# Fitting a minibinder to Cas6/Cse3/CasE

This site asks a binder to cover exposed hydrophobic side chains while accommodating the polar backbone of a loop and a scattering of positive charges. It lies on the type I-E CRISPR-associated protein Cas6/Cse3/CasE from Bacillota, and the binder is a helical protein of 76 residues. All structures and outcomes here are computed, and none has been confirmed by experiment.

Target sequence: MYLSRVPLDLSKRKTQIAMASPNKFHGAVEESFSGNRERNLWRIDTLKGKMYLMILSVSKPDLSGIAEQFGERGACGETREYDGLLNRIKEGSVWHFRLAANPVHSMKTESGRGKVVAHISEKYQIEWLKRQAEKRGFRLLPDTVCVRESNWKIFSKHNSRQKVRLLEVTFEGILQVENTDIFKDSLLHGIGRGKAYGMGLLTIAGTGA

Starting binder: MDIEELKKQGFTDEEIKILKKMEERIKKLKEKGFSPNHPLKQAFKQILKSKDPKDRKEWLEILEFHVEELEKEVEQ

Predicted starting complex, target first:
């Protein structure tokens, strides 16, 4: 497993277009791998006023295309092995986390057909994340979870006139691992909907002094 | 909200009535201490700038669900 990042140049037109249409980032991430479809997760992170394209993947990506199209001049991107972090995950271990996800629930309409509706309230967004954690081998430590951002993403699918409306919610907090195998699977497969649009990547970091 | 400008853009009287009610419901939430968050404001902006009646209808349904969720939270 590999974790990669490319610093983004927001002054580039291609980067501005991709920020408004996640399909462009999705395509560039897919092109970073040779031939075969492999599971990968990506996300746009902001750290100290800088934006990065983050990629978690089974194979090591070729970042040259992403860096050329969207990256800061002279930036090559960075890739590191993720296996060292994965090997430190133990039952009961405690981690800082970040997740961009699409919290939804199903509602029945008058026609009886189910409709997927986003949670706009931070209370219900955090309750949604608690329910995901129960299935995914971790629990949220009480009073540690916050919603950093909540934004509508509005764009058209490739080869379609259909408009996509997804509420992207960025969570941060502290989690405790309850089942190591299930939790590791959740990191590799992602959480919730919208993985093709830069959602579902759960990242963790140590809490230690 | 400029009602005369919305009528020129093709908003129906029913759409304008719904929007006015939504603004009143949000004002009541604010009086109870709730601050509108960014996605609620985004939904309003999308409706007010949309020239497609189908797009406006879809956003109005989304906005209704959002306001209902917020009202439910405040009443607990």
């Amino acid at each position: 497993m590999y974790l990669s990042r490319v610093p983004l140049d927001l002054s580039k037109r291609k980067t501005q277009i991709a920020m408004a249409s996640p399909n462009k980032f999705h395509g560039a991430v897919e092109e970073s791998f040779s031939g075969n479809r492999e599971r990968n997760l990506w996300r746009i992170d902001t750290l100290k006023g800088k934006m990065y394209l983050m990629i978690l993947s089974v194979s090591k990506p070729d970042l040259s295309g992403i860096a050329e199209q969207f990256g800061e001049r002279g930036a090559c991107g960075e890739t590191r092995e993720y296996d060292g972090l994965l090997n430190r995950i133990k039952e009961g271990s405690v981690w800082h986390f970040r997740l961009a996800a699409n919290p939804v629930h199903s509602m029945k309409t008058e026609s009886g057909r189910g409709k997927v509706v986003a949670h706009i309230s931070e209370k219900y967004q955090i309750e949604w994340l608690k329910r995901q954690a129960e299935k995914r081998g971790f629990r949220l430590l009480p009073d540690t979870v916050c919603v950093r951002e909540s934004n509508w993403k509005i764009f058209s699918k490739h080869n379609s006139r259909q408009k996509v409306r997804l509420l992207e919610v960025t969570f941060e907090g502290i989690l405790q691992v309850e089942n190591t195998d299930i939790f590791k699977d959740s990191l590799l497969h992602g959480i919730g909907r919208g993985k093709a649009y830069g959602m579902g990547l759960l990242t963790i970091a140590g809490t230690g002094a | 909200m400029d009602i005369e400008e919305l009528k020129k853009q093709g908003f129906t009287d029913e759409e304008i009535k719904i929007l006015k009610k939504m603004e009143e419901r949000i004002k009541k939430l604010k009086e109870k201490g709730f601050s509108p968050n960014h996605p609620l404001k985004q939904a309003f902006k999308q409706i007010l700038k949309s020239k497609d009646p189908k797009d406006r209808k879809e956003w109005l349904e989304i906005l209704e669900f959002h306001v209902e969720e917020l009202e439910k939270e405040v009443e607990q």

Binder helix 3 lies against target I120 and the strand carrying W152. Helix 4 runs from target K163 and R165, past W152, to K123 and Y124. Each mutant is made from, and compared with, the best design so far, called the template.

## Q42S, E58K, E61Q and Q76M

How does this mutant fare against the starting template? It is predicted to fare far worse. No reliable pose emerges, so only the old contacts offer clues. Binder Q42 and Q76 hydrogen-bond to the target's W152 backbone and K123, while E58 and E61 pair with target R165 and K115. Giving up these polar links together probably explains the loss.

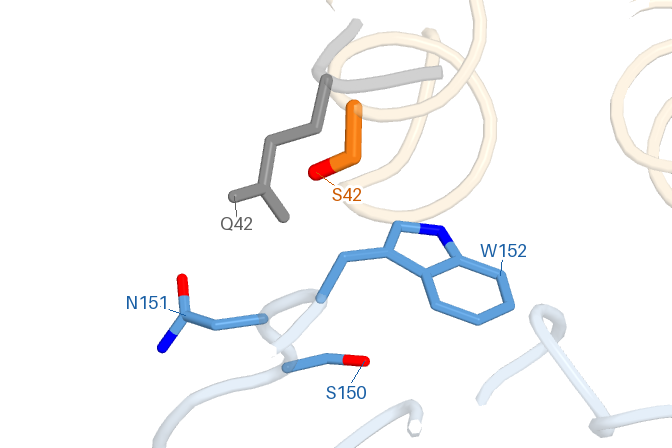
Q42S overlaid on the template's pose near target S150, N151 and W152, with the old side chain gray, the new one orange and target residues blue. Each close-up shows one of several predicted models, with close polar atoms joined by dashes; a bond that most other predictions lack is treated as absent in the text.

## P39A, E58R, I62A and E69N

What do these changes do to binding? They severely impair it in the prediction, leaving the binder's placement uncertain. In the template, P39 rests on target I120, S150 and L167, and I62 on target W152. Alanines would cover less, N69 may fall short of target H119, and R58 may repel target R165.

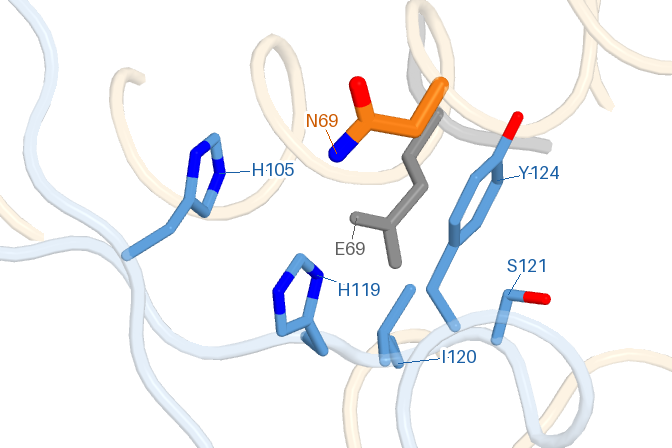
E69N overlaid on the template's pose near target H119, I120, S121 and Y124.

## E69L and Q76W

Do E69L and Q76W favour binding or disfavour it? They strongly disfavour predicted binding. Binder L69 still touches target Y124, but its hydrocarbon side chain cannot make glutamate's hydrogen bonds to target H119 and the I120 and S121 backbone. Binder W76 also gives up the bond to target K123, so either change may contribute.

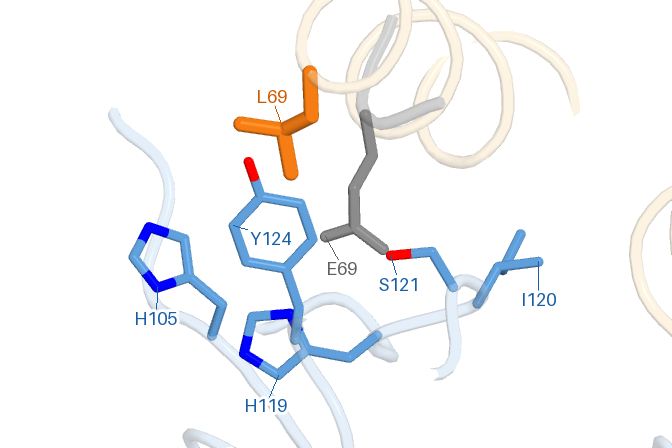
E69L beside target H119, I120, S121 and Y124.

## H38F, P39G, F65E and E69Q

Is binding gained or reduced with this set? It is expected to be greatly reduced, and no dependable pose is found. Binder F38 cannot keep histidine's hydrogen bond to target N151, and G39 may loosen helix 3. Binder E65 puts a charge where a ring covers target M107 and V117, plausibly another cost.

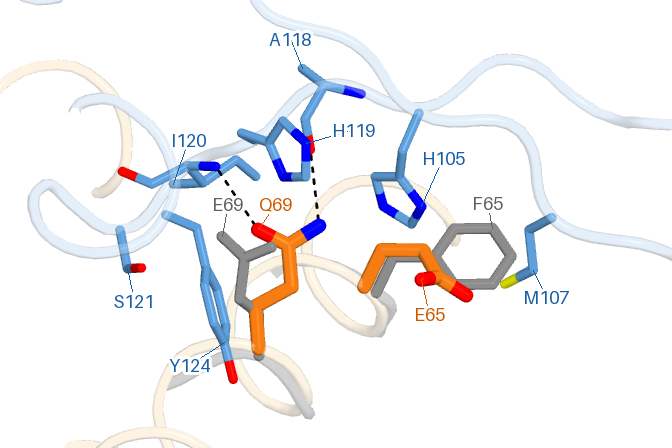
E69Q and F65E near target M107, H119 and Y124.

## P39Q and F65Y

How does the P39Q, F65Y mutant compare with the template? Its computed binding is much poorer. Binder Y65 keeps the old ring's partners. Binder Q39 trades packing on target I120 and a backbone bond to W152 for hydrogen bonds to target S150 and the I120 backbone. Binder N37 and L40 also lose hold of that isoleucine, suggesting trouble around position 39.

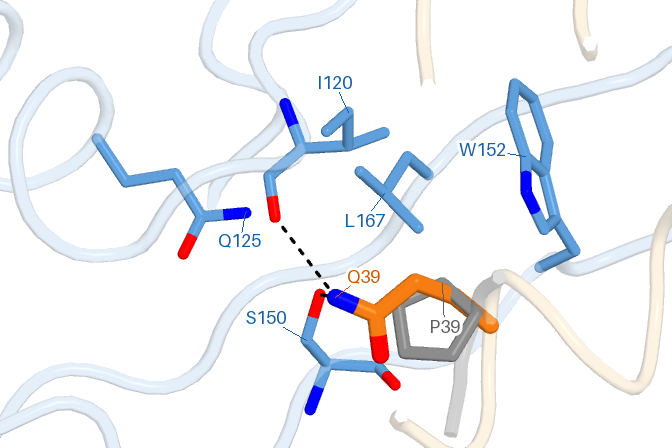
P39Q among target I120, S150, W152 and L167.

## H38V and W59V

What effect do H38V and W59V have? They sharply impair modelled binding. Binder W59 spans target W152, I154 and R165, whereas valine only grazes the arginine. Binder V38 loses the hydrogen bond to target N151. Both valines seem too small to fill the vacated space.

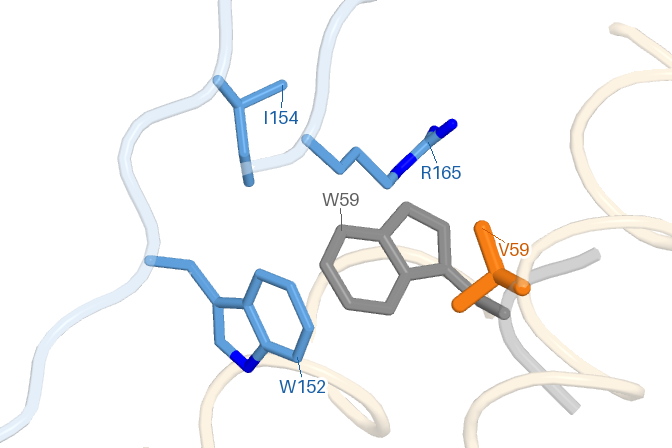
W59V opposite target W152, I154 and R165.

## N37G, E61K, E69D and Q76K

Does the prediction favour this combination? It disfavours it heavily. Binder G37 loses the bond to the target's I120 backbone, K61 the salt bridge to target K115, and K76 the bond to target K123. Binder D69, one carbon shorter than glutamate, touches target M107 and no longer bonds to the loop.

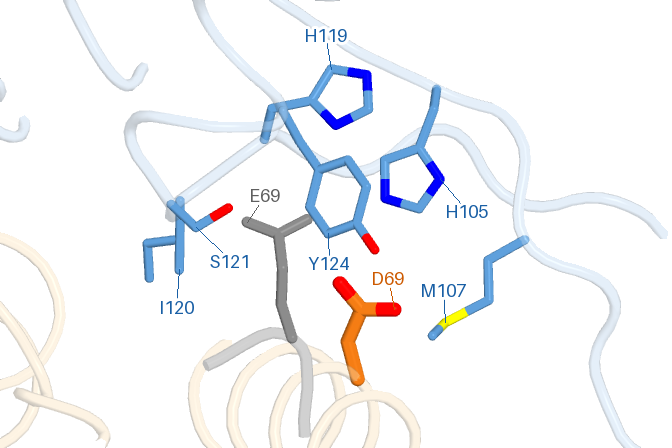
E69D near target M107, H119, I120 and S121.

## E58V, I62A, L70Q and E73F

Is binding gained or lost here? Much is predicted to be lost, with no trustworthy pose. The changes remove the binder acids that engage target R165 and S121, trim a side chain against target W152, and put a polar group by target I120. Their separate costs are unknown.

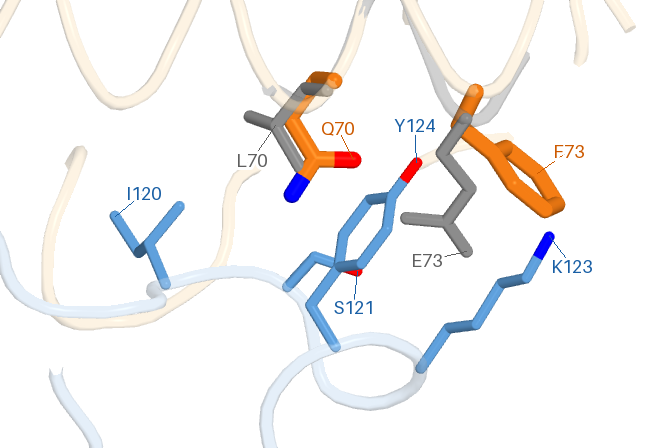
E73F and L70Q overlaid on the template's pose near target I120, S121 and K123.

## D55S and E69M

How does the binder fare with D55S and E69M? Far worse, according to the prediction. Binder D55 bridges target K163 and R165, which short, neutral serine cannot do. Binder M69 keeps none of glutamate's contacts around target H119. Helix 4 thus seems to lose an anchor toward each end.

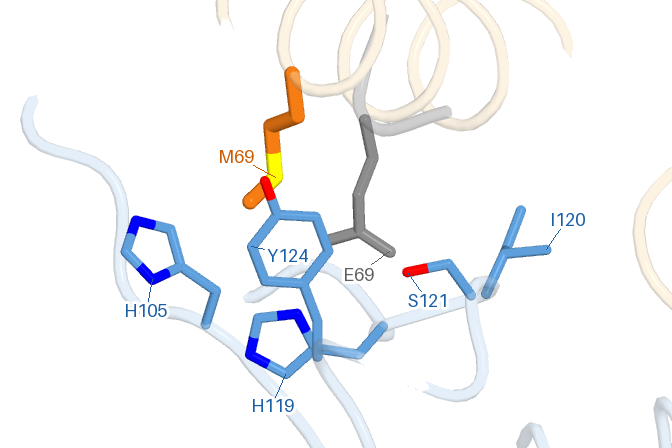
E69M near target H119, S121 and Y124.

## F65Y and H66N

What do F65Y and H66N mean for binding? They improve it in the prediction, and both enter the template. Where binder H66 leans on target I120 and W152, N66 hydrogen-bonds to the target's A118 and I120 backbone. An amide can both donate and accept hydrogen bonds, which probably suits this loop.

Binder Y65 keeps target M107 and V117 and exchanges K115 for H105 and H119. Binder I62 gains target V117, although E69 loses its bonds to the loop backbone. Neither change is tested alone, so the gain belongs to the pair.

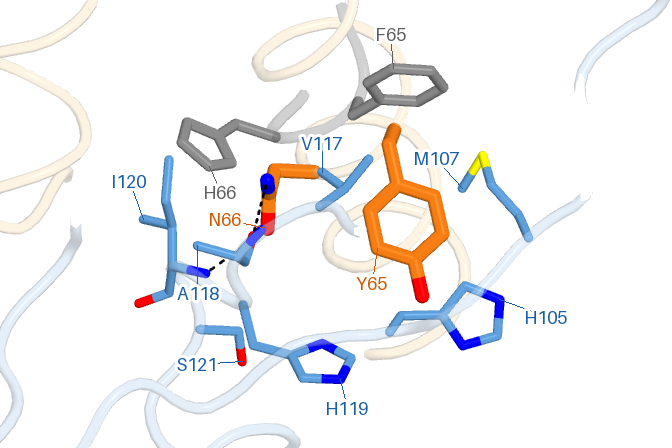
F65Y and H66N beside target H105, V117, A118, H119 and I120.

## L40M, E58G, E69N and E73K

Do these changes help or hinder the new template? They greatly hinder its expected binding, and the pose is unresolved. Binder G58 has no side chain to lay on target R165, and N69 may not reach target H119. Binder K73 would bring a like charge toward target K123.

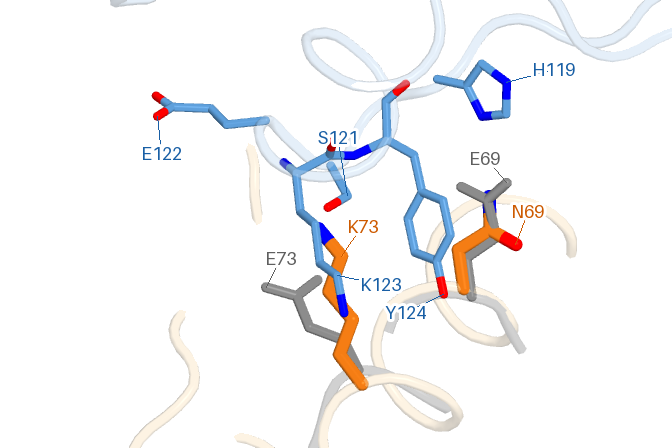
E73K and E69N overlaid on the template's pose near target H119, S121 and K123.

## H38E, Q42E, Y65I and E69N

Does binding rise or fall with this set? Predicted binding falls steeply. The binder shifts, and none of the four positions holds a stable contact. Hydrogen bonds to target N151, W152 and H119 disappear along with the ring packing on target V117, so both helices lose attachments.

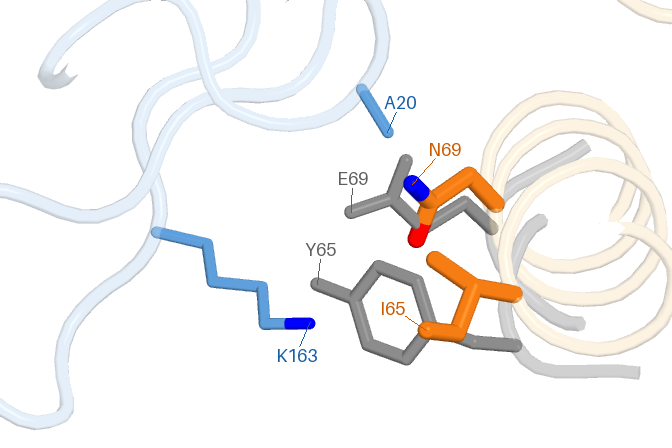
Y65I and E69N with target A20 and K163, the old binder superposed on the new pose.

## N37E, L40G, D55V and W59Y

How does this mutant measure up? It is modelled as far worse, without a convincing pose. In the template, N37 and L40 hold target I120, while D55 and W59 meet target R165. Glycine removes packing, valine removes a charge and tyrosine offers a smaller ring, any of which might matter.

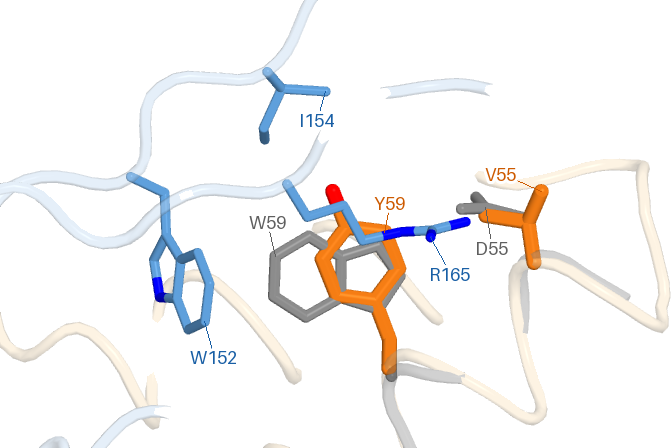
W59Y and D55V overlaid on the template's pose near target W152, I154 and R165.

## E5K and H38K

What happens to binding with E5K and H38K? It is predicted to stay about the same, so the template is unchanged. Binder position 5, in helix 1, has no lasting target contact either way. Binder K38 reproduces histidine's packing and hydrogen bond with target N151, which probably explains the tolerance.

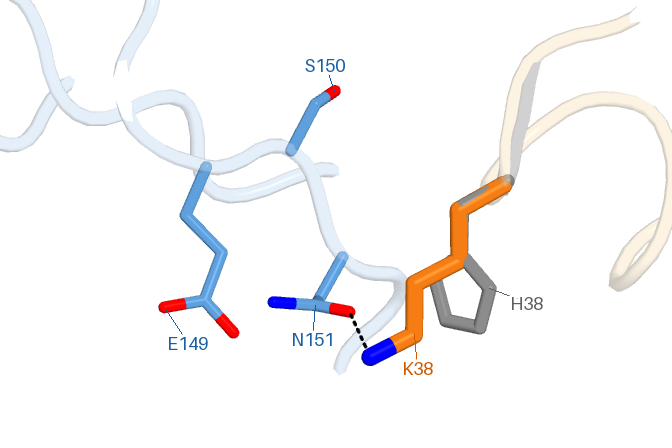
H38K beside target E149, S150 and N151.

## P39E, D55G, Y65F and N66Q

Is this combination favourable or unfavourable? It is computed to be very unfavourable, and the binder cannot be placed reliably. Binder E39 would bring charge against target I120 and L167, while G55 gives up the salt bridge to target R165. Binder Q66 keeps an amide but may be too long for the target's loop backbone.

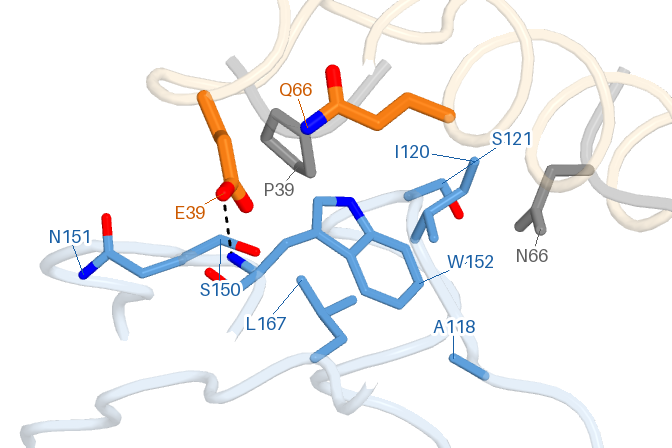
P39E and N66Q near target A118, I120, W152 and L167.

## E58R and E73A

Is binding gained or reduced with E58R and E73A? Predicted binding is much reduced, with no clear pose. Binder R58 would face target R165, inviting repulsion, and A73 cannot keep glutamate's hydrogen bond to target S121. Removing two acids probably weakens the match to this basic surface.

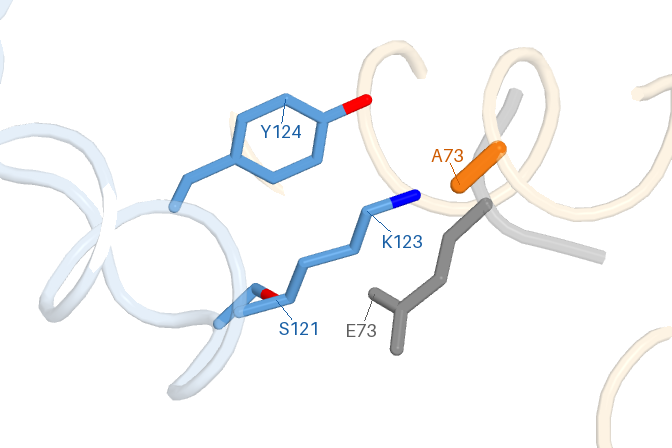
E73A overlaid on the template's pose near target S121, K123 and Y124.

## H38K, A43M, K54E and L70F

How does this mutant fare against the template? It is predicted to fare better, and all four changes are carried forward. Binder A43 and L70 only brush the target, whereas M43 packs against target I120 and W152, and F70 against target I120 and S121. The larger side chains plausibly fill spare room around this hydrophobic patch.

Binder K38 adds a salt bridge to target E149, and Q42 gains a hydrogen bond to target N151. Binder position 54 stays out of steady contact. H38K makes little difference when paired with E5K, which hints that the new packing matters, though no change is isolated.

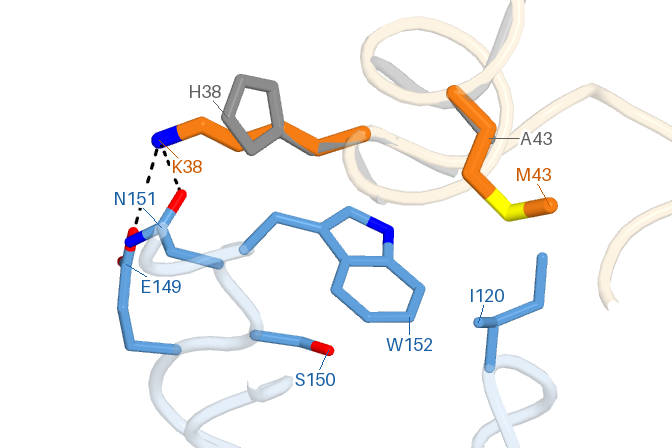
H38K and A43M beside target I120, E149, N151 and W152.

## K38R, Y65W, N66E and E73K

Do these changes favour binding or disfavour it? They strongly disfavour it in the prediction. Binder R38 loses the salt bridge to target E149, and W65 leaves target H105 and H119. Binder E66 keeps only one of two backbone partners, target A118. Binder K73 and E69 lose their bonds to target S121 and H119, so the grip on the loop appears to loosen.

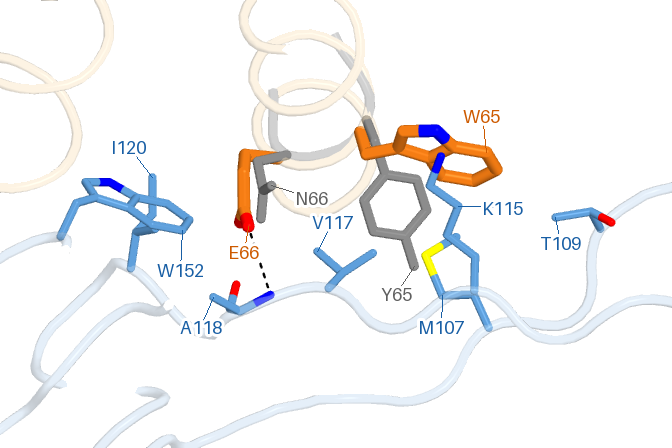
Y65W and N66E near target M107, V117, A118 and I120, the old binder superposed on the new pose.

## What this target wants from a binder

The best design carries H38K, A43M, K54E, F65Y, H66N and L70F. It is predicted to bind far better than the start, with a confidently modelled interface.

Final binder: MDIEELKKQGFTDEEIKILKKMEERIKKLKEKGFSPNKPLKQMFKQILKSKDPEDRKEWLEILEYNVEEFEKEVEQ

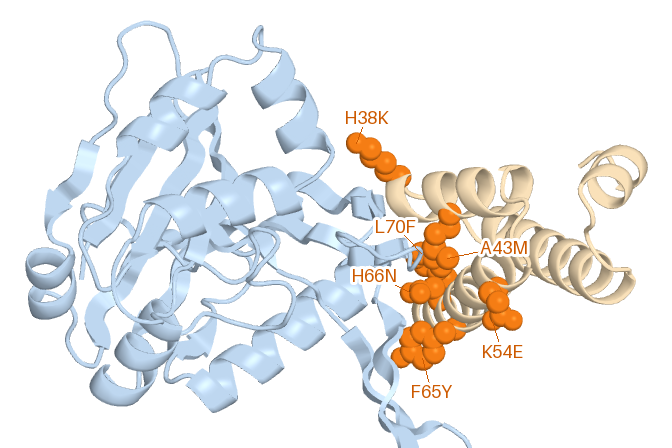
The final complex, with the target pale blue, the binder pale orange and side chains that differ from the start as orange spheres.

The predictions favour hydrophobic cover over target I120 and W152, supplied by binder P39, L40, M43, W59, I62 and F70. Around it they favour hydrogen-bonding groups of suitable reach: binder N37, Q42 and N66 for the target's backbone, Y65 for target H105, and E69 and E73 for target H119 and S121. At the rim they favour complementary charge, with binder D55, E58 and E61 facing target K163, R165 and K115. Binder position 38 accepts histidine or lysine against target N151.

The predictions argue against positive charges at binder positions 58, 61 and 73, shrinking W59 or I62, and replacing P39 or E69. Every mutant combines several changes, so these preferences remain inferences about the individual positions.